Researcher: The target is a bacterial TIGR02436 family protein: MNNEKRGILLDKSYAFAVRIAKLAKFLRENNEYVLNRQLLRSGTSIGALIREAEYAQSLSDFISKLSIALKEANETNYWISLLYDTDYLDKKMKDSFEKDCNEIIAILITSIKTSKTKVKGKAS

The starting nanobody, numbered sequentially along its chain, is: QLQLVESGGGLVQAGGSLRLSCTASGSAQMMGWFRQGPGKEREFVAYIVIRIDEAYYADSVKGRFTISRDNAKNTLYLQMNSLKSEDTAVYYCAAAPNGYKEPDVWGKGTRVTVSS

Predicted starting complex, target first:
């Protein structure tokens, strides 16, 4: 992953974590206490895992950490959809949070694919 | 009971700008703007979710309108730029003080006329 994509991924994932933390406060004010915790955990873990990958011990470890971040992002979309389907979010809010999450997912997928290509090239 | 008072409507030339204000007598979780044009049904314009300080817009006004809030004055604003004749309407401030989706408190409206 080049410096530009790394900077974008770090910035977007942290901005998303801030949005998720504020959304968690909104959900508590609307008497949602259970799904809220799941959303908060998964949504803020994405950026934390991306930061852990900065100090990966190998390219394989880097792929592993980004792959876990990708799983957390996919789980976050699940909680957003469930909160919408249970009437805790409206359509505009759902679409906005999903858009941000999907942008992060796209960068993660590309970064993992590029890194896997480098691993395969080295194994020869 | 939450009360909403709009102001700032008027006559403006196409391409011009206007800022609407809505002062609230109490708190709400969501506040926003709707409009009703001549012979049309009331339509959504924009709203803000107060806790997360995030704004959401109808596609027809994205990039031209900006909703904002002054918490100290308990006032909601709608900055309208690049106005078109299609923006001519009565603009209503609306709020959801005890809910999260459907506004149930409405202002009396302020008229905006965009001349071509």
């Amino acid at each position: 992953m080049n410096n530009e994509k790394r900077g974008i991924l770090l910035d977007k994932s942290y901005a998303f974590a801030v949005r998720i933390a504020k959304l968690a406060k909104f959900l508590r004010e609307n008497n949602e206490y259970v799904l809220n915790r799941q959303l908060l955990r998964s949504g803020t873990s994405i950026g934390a895992l991306i930061r852990e990958a900065e100090y990966a011990q190998s390219l394989s470890d880097f792929i592993s950490k980004l792959s876990i971040a990708l799983k957390e992002a996919n789980e976050t979309n699940y909680w957003i959809s469930l909160l919408y389907d249970t009437d805790y979010l409206d359509k505009k809010m759902k679409d906005s949070f999903e858009k941000d999450c999907n942008e992060i997912i796209a960068i993660l997928i590309t970064s993992i694919k590029t890194s896997k290509t480098k691993v395969k090239g080295k194994a020869s | 009971q939450l009360q909403l008072v709009e102001s700032g409507g008027g006559l403006v030339q196409a391409g011009g700008s206007l800022r609407l204000s809505c002062t609230a007598s109490g708190s709400a979780q969501m506040m926003g703007w709707f409009r009703q044009g001549p012979g049309k049904e009331r339509e959504f314009v924009a709203y803000i979710v107060i806790r997360i300080d995030e704004a959401y817009y109808a596609d027809s006004v994205k990039g031209r309108f900006t909703i904002s809030r002054d918490n100290a004055k308990n006032t909601l604003y709608l900055q309208m730029n690049s106005l078109k004749s299609e923006d001519t309407a009565v603009y209503y401030c609306a709020a959801a003080p005890n809910g999260y989706k459907e506004p149930d408190v409405w202002g009396k409206g302020t008229r905006v006329t965009v001349s071509s």

Modeller: The structures here are computed, so every effect on binding is a prediction, not a measurement.

Researcher: What happens with Gln29 to Arg and Arg51 to His in the binder?

Modeller: Gln29 hydrogen-bonds to the target's Asn30. Arg51 lies against the target's Lys25, Phe26 and Glu29, forming a salt bridge with that glutamate. The variant ranks worse than the start, which remains the working design. It has no reliable pose. A shorter, mostly neutral histidine probably loses the salt bridge, but either mutation could be responsible.

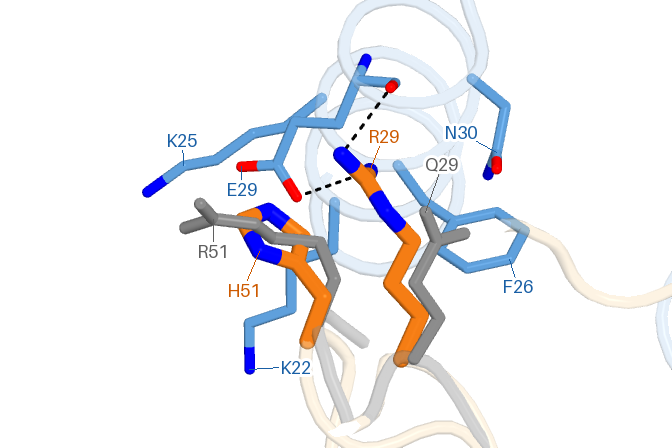
Arg51 to His and Gln29 to Arg, with old side chains gray, new ones orange, and the target's Lys25, Phe26, Glu29 and Asn30 blue. Throughout, dashed lines are the polar contacts of just the one model drawn; the text goes by what most predictions agree on, which may be fewer bonds.

Researcher: What about Tyr56 to Leu?

Modeller: The binder's Tyr56 rests on the target's helical residues Lys92, Met93 and Ser96. With leucine, the nanobody is predicted to bind worse. Its placement is uncertain, but leucine may cover this surface less well than a flat ring.

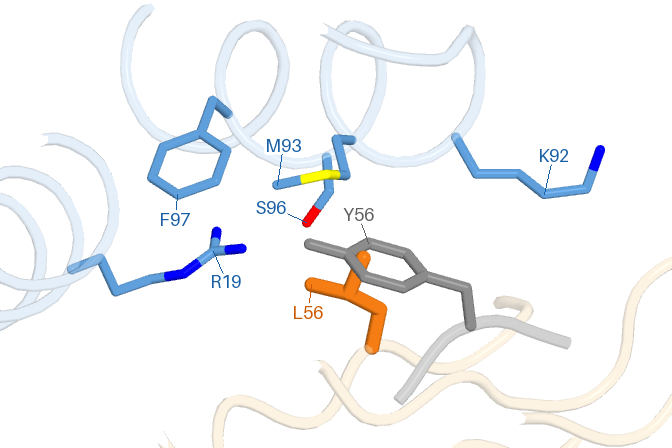
Tyr56 to Leu, with the target's Lys92, Met93 and Ser96.

Researcher: And Tyr56 to Trp?

Modeller: This replaces the same ring on the same helix, and it ranks far worse. No dependable pose emerges. Aromatic character alone seems insufficient, perhaps because tryptophan is too broad to fit.

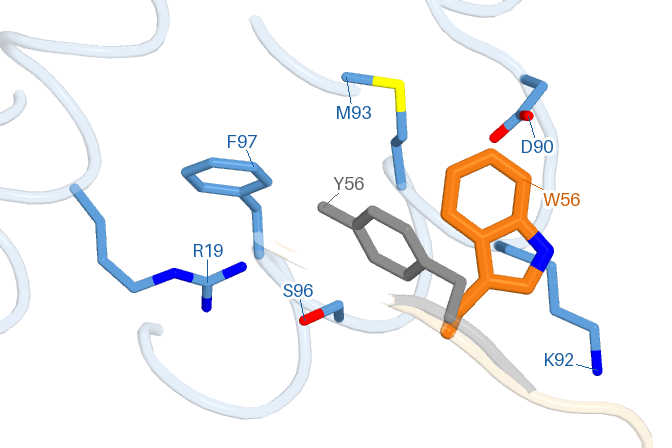
Tyr56 to Trp, laid onto the earlier pose beside the target's Lys92, Met93 and Ser96.

Researcher: How does Arg51 to Asp with Ile52 to Gly fare?

Modeller: Arg51 pairs with the target's Glu29, while Ile52 touches its Lys22 and Phe97. By the model, this variant is much less likely to bind. Its contacts are unresolved. Aspartate could repel the glutamate and glycine removes a hydrophobic side chain, though their effects cannot be separated.

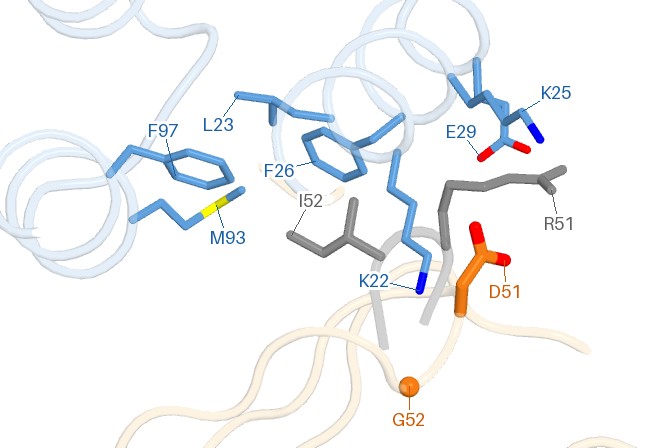
Arg51 to Asp and Ile52 to Gly, overlaid on the earlier pose with the target's Lys22, Glu29 and Phe97.

Researcher: What does Glu54 to Arg do?

Modeller: Glu54 forms a salt bridge with the target's Arg19. The modelled interaction gets much weaker, with no trustworthy arrangement of the chains. The likely cause is that an attractive pair becomes a meeting of positive charges.

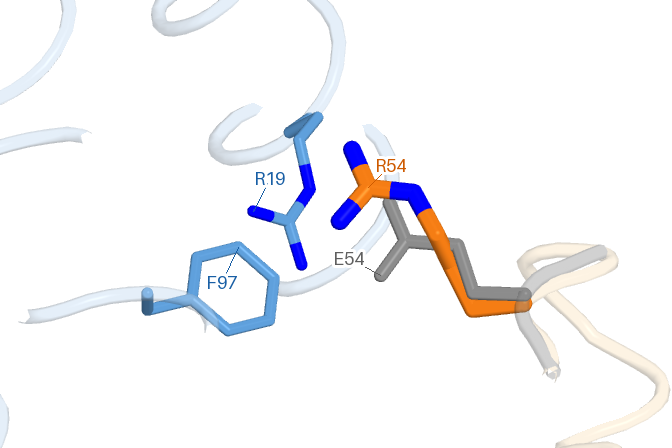
Glu54 to Arg, placed on the earlier pose with the target's Arg19 and Phe97.

Researcher: And Tyr47 to Ile?

Modeller: Tyr47 lies against the target's Asp90 and Lys92 and hydrogen-bonds to the aspartate. This variant is predicted to bind far worse. It cannot be placed reliably, but isoleucine has no hydroxyl to offer, which plausibly explains the drop.

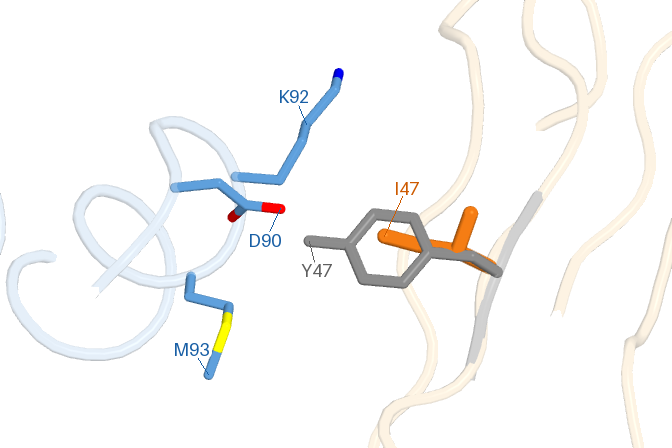
Tyr47 to Ile, superimposed on the earlier pose near the target's Asp90 and Lys92.

Researcher: What about Tyr100 to Ile?

Modeller: Tyr100 touches the target's Phe26, Asn30, Asp87 and Tyr88. The variant ranks about the same, so the working design stays unchanged. Isoleucine keeps the target's Phe26 and Tyr88 and trades the others for Leu89 and Asp90. That suggests nonpolar contact is enough here, with or without a ring.

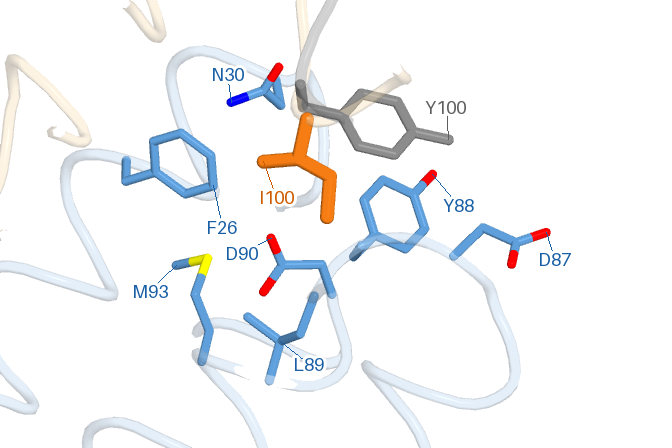
Tyr100 to Ile, with the target's Phe26, Tyr88, Leu89 and Asp90.

Researcher: How does Tyr56 to Arg compare?

Modeller: The tyrosine covers the target's Lys92, Met93 and Ser96, and with arginine there the modelled interaction is far weaker. The pose is in doubt, although a positive charge beside that lysine is probably unwelcome.

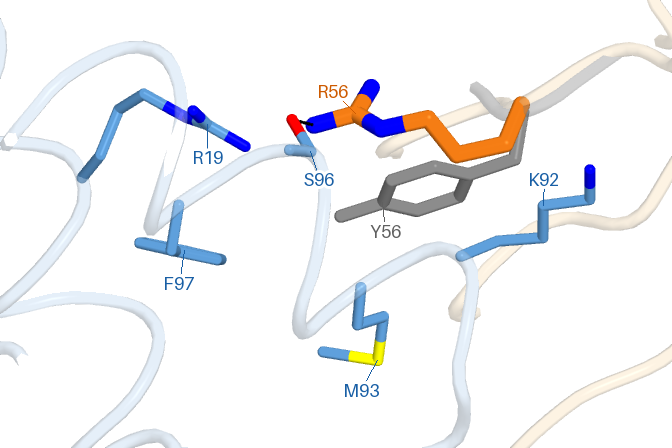
Tyr56 to Arg, shown with the target's Lys92, Met93 and Ser96.

Researcher: And Glu54 to Tyr?

Modeller: This changes the partner of the target's Arg19 again, and it ranks far worse. No clear binding mode appears. Since a neutral replacement also fares badly, the negative charge itself seems to matter, beyond simply avoiding repulsion.

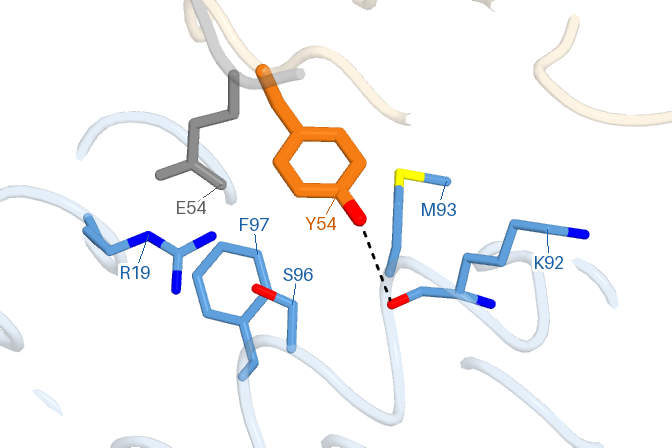
Glu54 to Tyr, with the target's Arg19, Ser96 and Phe97.

Researcher: What about Tyr56 to Asn together with Gly99 to Lys?

Modeller: Tyr56 sits on the target's helix around Met93, while Gly99 only grazes its Asn30. The pair makes binding much less likely, by the model, and leaves the contacts uncertain. Losing the ring would fit the other results at binder position 56, but the lysine may contribute.

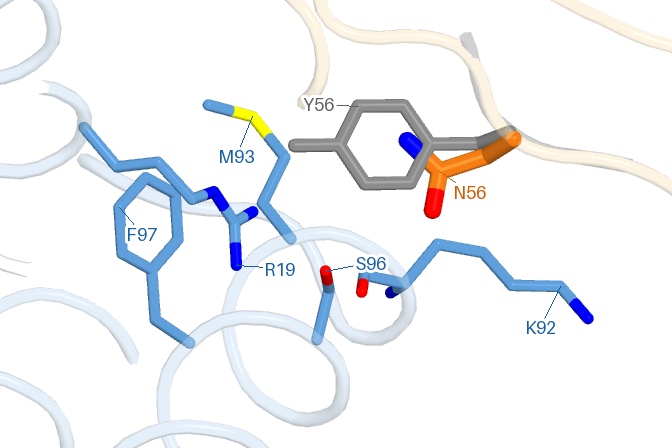
Tyr56 to Asn, laid onto the earlier pose with the target's Lys92, Met93 and Ser96.

Researcher: What does Ile52 to Trp give?

Modeller: Ile52 nestles against the target's Lys22 and Phe97. Tryptophan is predicted to bind worse. Without a credible pose, I can only infer that it is too bulky for the space between those helical residues.

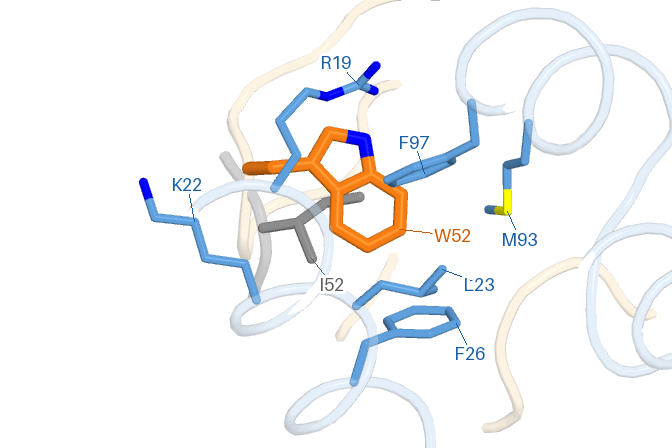
Ile52 to Trp, with the target's Lys22, Leu23, Phe26 and Phe97.

Researcher: And Pro97 to Arg with Tyr100 to Val?

Modeller: The binder's Pro97 has no consistent target contact, and Tyr100 meets the target's Phe26, Asn30, Asp87 and Tyr88. This variant ranks better and becomes the working design. Val100 touches the target's Phe26, Tyr88 and Leu89, Arg97 finds no stable partner, and Tyr56 loses the target's Ser96. Compact valine may suit this nonpolar patch, or replacing proline may relax the binder's loop. Neither mutation can take the credit alone.

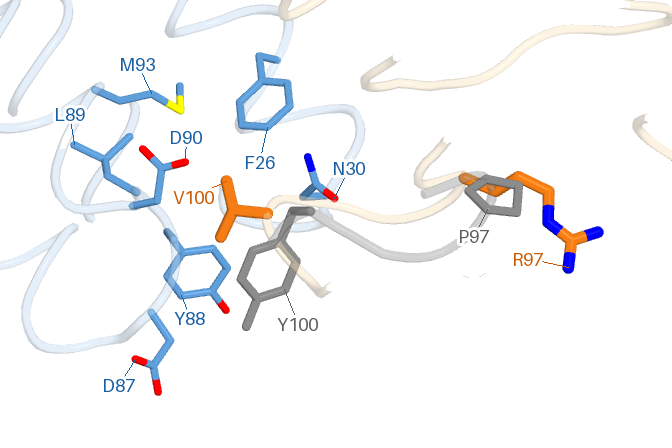
Tyr100 to Val and Pro97 to Arg, with the target's Phe26, Tyr88 and Leu89.

Researcher: From there, what about Tyr47 to Thr and Arg51 to Leu?

Modeller: Tyr47 hydrogen-bonds to the target's Asp90, and Arg51 bridges to its Glu29. The modelled interaction becomes much weaker. Both polar links vanish, although Thr47 touches the target's Lys92 and Leu51 still lies against its Lys25, Phe26 and Glu29. Among other shifts, the backbone of the binder's Tyr57 loses its hydrogen bond to that Lys92. Packing apparently cannot replace the polar links, though each mutation's share is unknown.

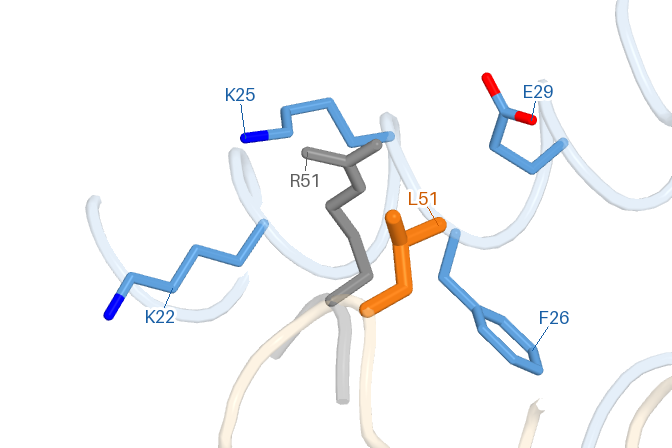
Arg51 to Leu, with the target's Lys25, Phe26 and Glu29.

Researcher: How about Ile52 to Leu?

Modeller: In the working design, Ile52 touches the target's Lys22, Leu23 and Phe26. The leucine variant is predicted to bind better and is carried forward. Leu52 meets the target's Lys22, Phe26 and Phe97, while Arg51 loses its packing against the target's Glu29 but keeps the salt bridge. Leucine is the same size but branches farther from the backbone, which may fit it better between the phenylalanines.

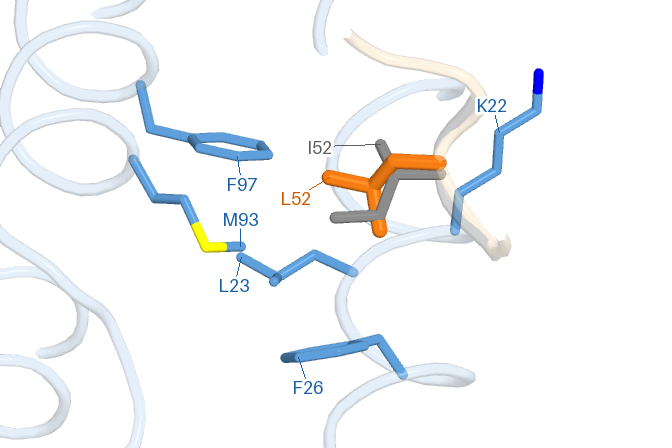
Ile52 to Leu, with the target's Lys22, Leu23, Phe26 and Phe97.

Researcher: And Leu52 to Trp?

Modeller: Leu52 sits among the target's Lys22, Phe26 and Phe97, and this replacement ranks far worse. Tryptophan keeps those neighbours and adds the target's Leu23 and Met93. The surroundings rearrange, however: some contacts form, while the binder's Val49 leaves the target's Met93 and Arg51 leaves its Phe26. The large ring probably crowds the interface, so touching more residues need not mean fitting better.

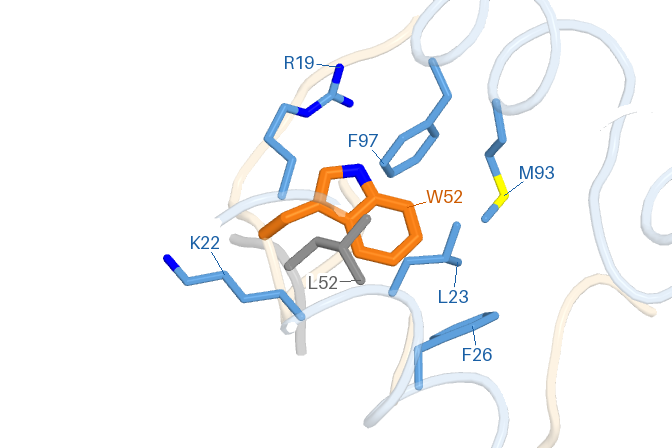
Leu52 to Trp, with the target's Lys22, Leu23, Phe26, Met93 and Phe97.

Researcher: What happens with Gly99 to Arg?

Modeller: The backbone of Gly99 now hydrogen-bonds to the target's Asn30. By the model, the variant is less likely to bind. Arg99 merely brushes the target's Asn30 and Asp87, and Val100 loses the target's Tyr88, despite new contacts from the binder's Gln29 and Met30. Glycine may permit a close backbone approach that a long side chain disturbs.

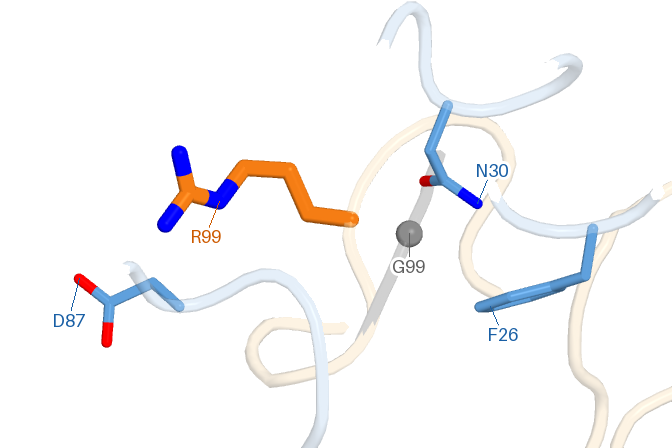
Gly99 to Arg, with the target's Phe26, Asn30 and Asp87.

Researcher: What does Tyr47 to Ile do in this working design?

Modeller: Tyr47 still hydrogen-bonds to the target's Asp90. Predicted binding is again far worse, with no settled pose. The mutations adopted since the start do not seem to make that bond dispensable.

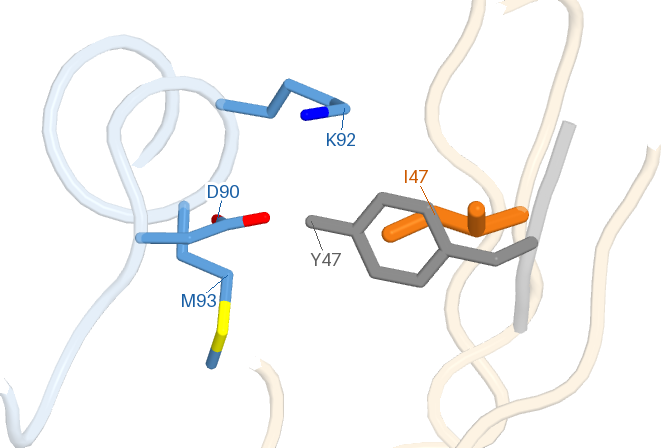
Tyr47 to Ile, with the target's Asp90, Lys92 and Met93.

Researcher: And Tyr47 to Asp with Val100 to Leu?

Modeller: Tyr47 engages the target's Asp90, and Val100 rests on its Phe26, Tyr88 and Leu89. The variant ranks far worse. Leu100 keeps the same neighbours, while Asp47 forms a salt bridge with the target's Lys92. Leu52 loses the target's Phe26, and Tyr57 loses its backbone bond to that lysine. The new bridge seems a poor exchange for tyrosine's hydrogen bond, though Leu100 may share the blame.

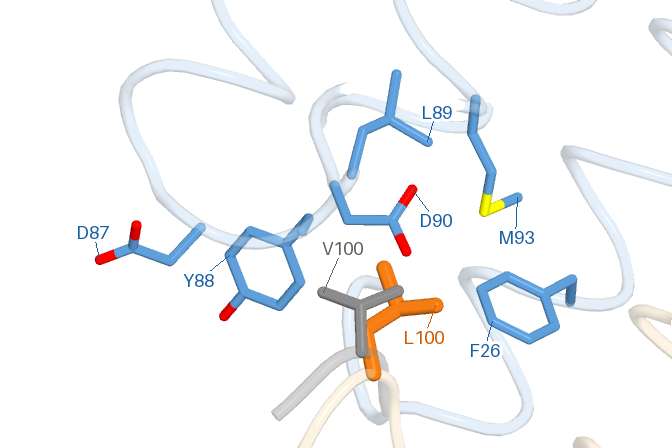
Val100 to Leu, with the target's Phe26, Tyr88 and Leu89.

Researcher: What about Pro103 to Phe?

Modeller: The binder's Pro103 makes no lasting contact with the target. The modelled interaction gets stronger, and the mutation joins the working design. Phe103 has no regular target partner either. Elsewhere, the binder's Asp59 gains a salt bridge to the target's Lys92, the binder's Phe44 leaves that lysine, and Val100 reaches the target's Asp90. A change in loop shape is possible, but direct contacts do not explain the result.

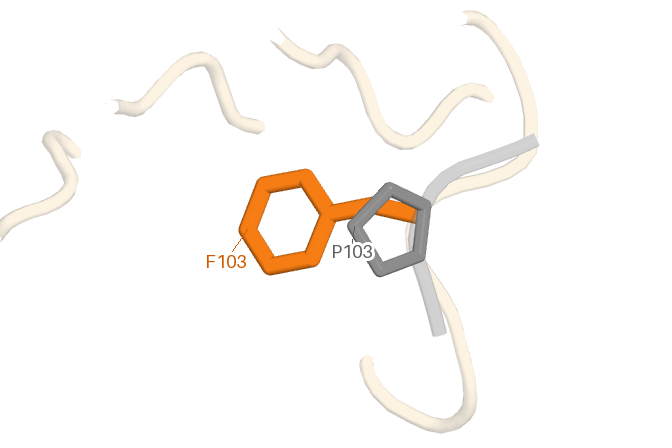
Pro103 to Phe, with no target residue close enough to draw.

Researcher: Which design ranks best overall?

Modeller: The one carrying Ile52 to Leu, Pro97 to Arg, Tyr100 to Val and Pro103 to Phe. It ranks far better than the start, and its interface is predicted with confidence.

Its sequence is: QLQLVESGGGLVQAGGSLRLSCTASGSAQMMGWFRQGPGKEREFVAYIVIRLDEAYYADSVKGRFTISRDNAKNTLYLQMNSLKSEDTAVYYCAAARNGVKEFDVWGKGTRVTVSS

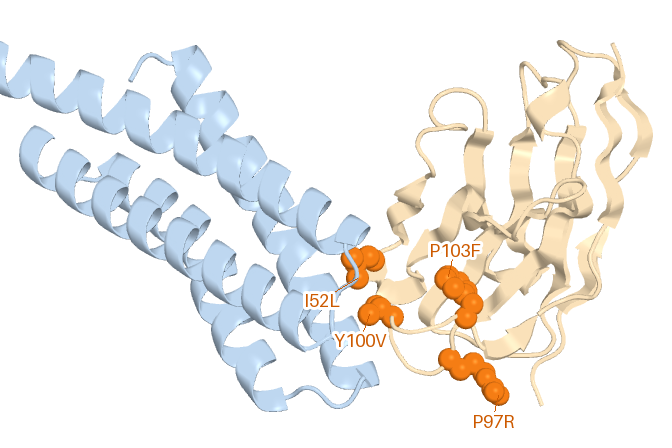
The whole final complex, with the target pale blue, the binder pale orange and side chains that differ from the start as orange spheres.

Researcher: What does this target want from a binder?

Modeller: The predictions favor moderately sized nonpolar side chains around the target's Phe26. The binder's Leu52 reaches from there to the target's Phe97, Val49 to its Met93, and Val100 to its Tyr88 and Leu89. At binder position 56, tyrosine outranks every replacement tried against the target's Lys92 and Met93.

Around that patch, they favor matched polar partners: Tyr47 for the target's Asp90, Glu54 for its Arg19, and Arg51 for its Glu29, although Arg51 changes only in paired mutations. The binder's Asp59 and Tyr57 backbone hold the target's Lys92, while the binder's Gln29 and Gly99 backbone meet the target's Asn30. Away from the contact surface, the binder's Phe103 is favored, as is Arg97 when paired with Val100.

In the binder, the predictions argue against tryptophan at 52, replacing tyrosine at 47 or 56, removing the negative charge at 54, and putting a long basic side chain at 99.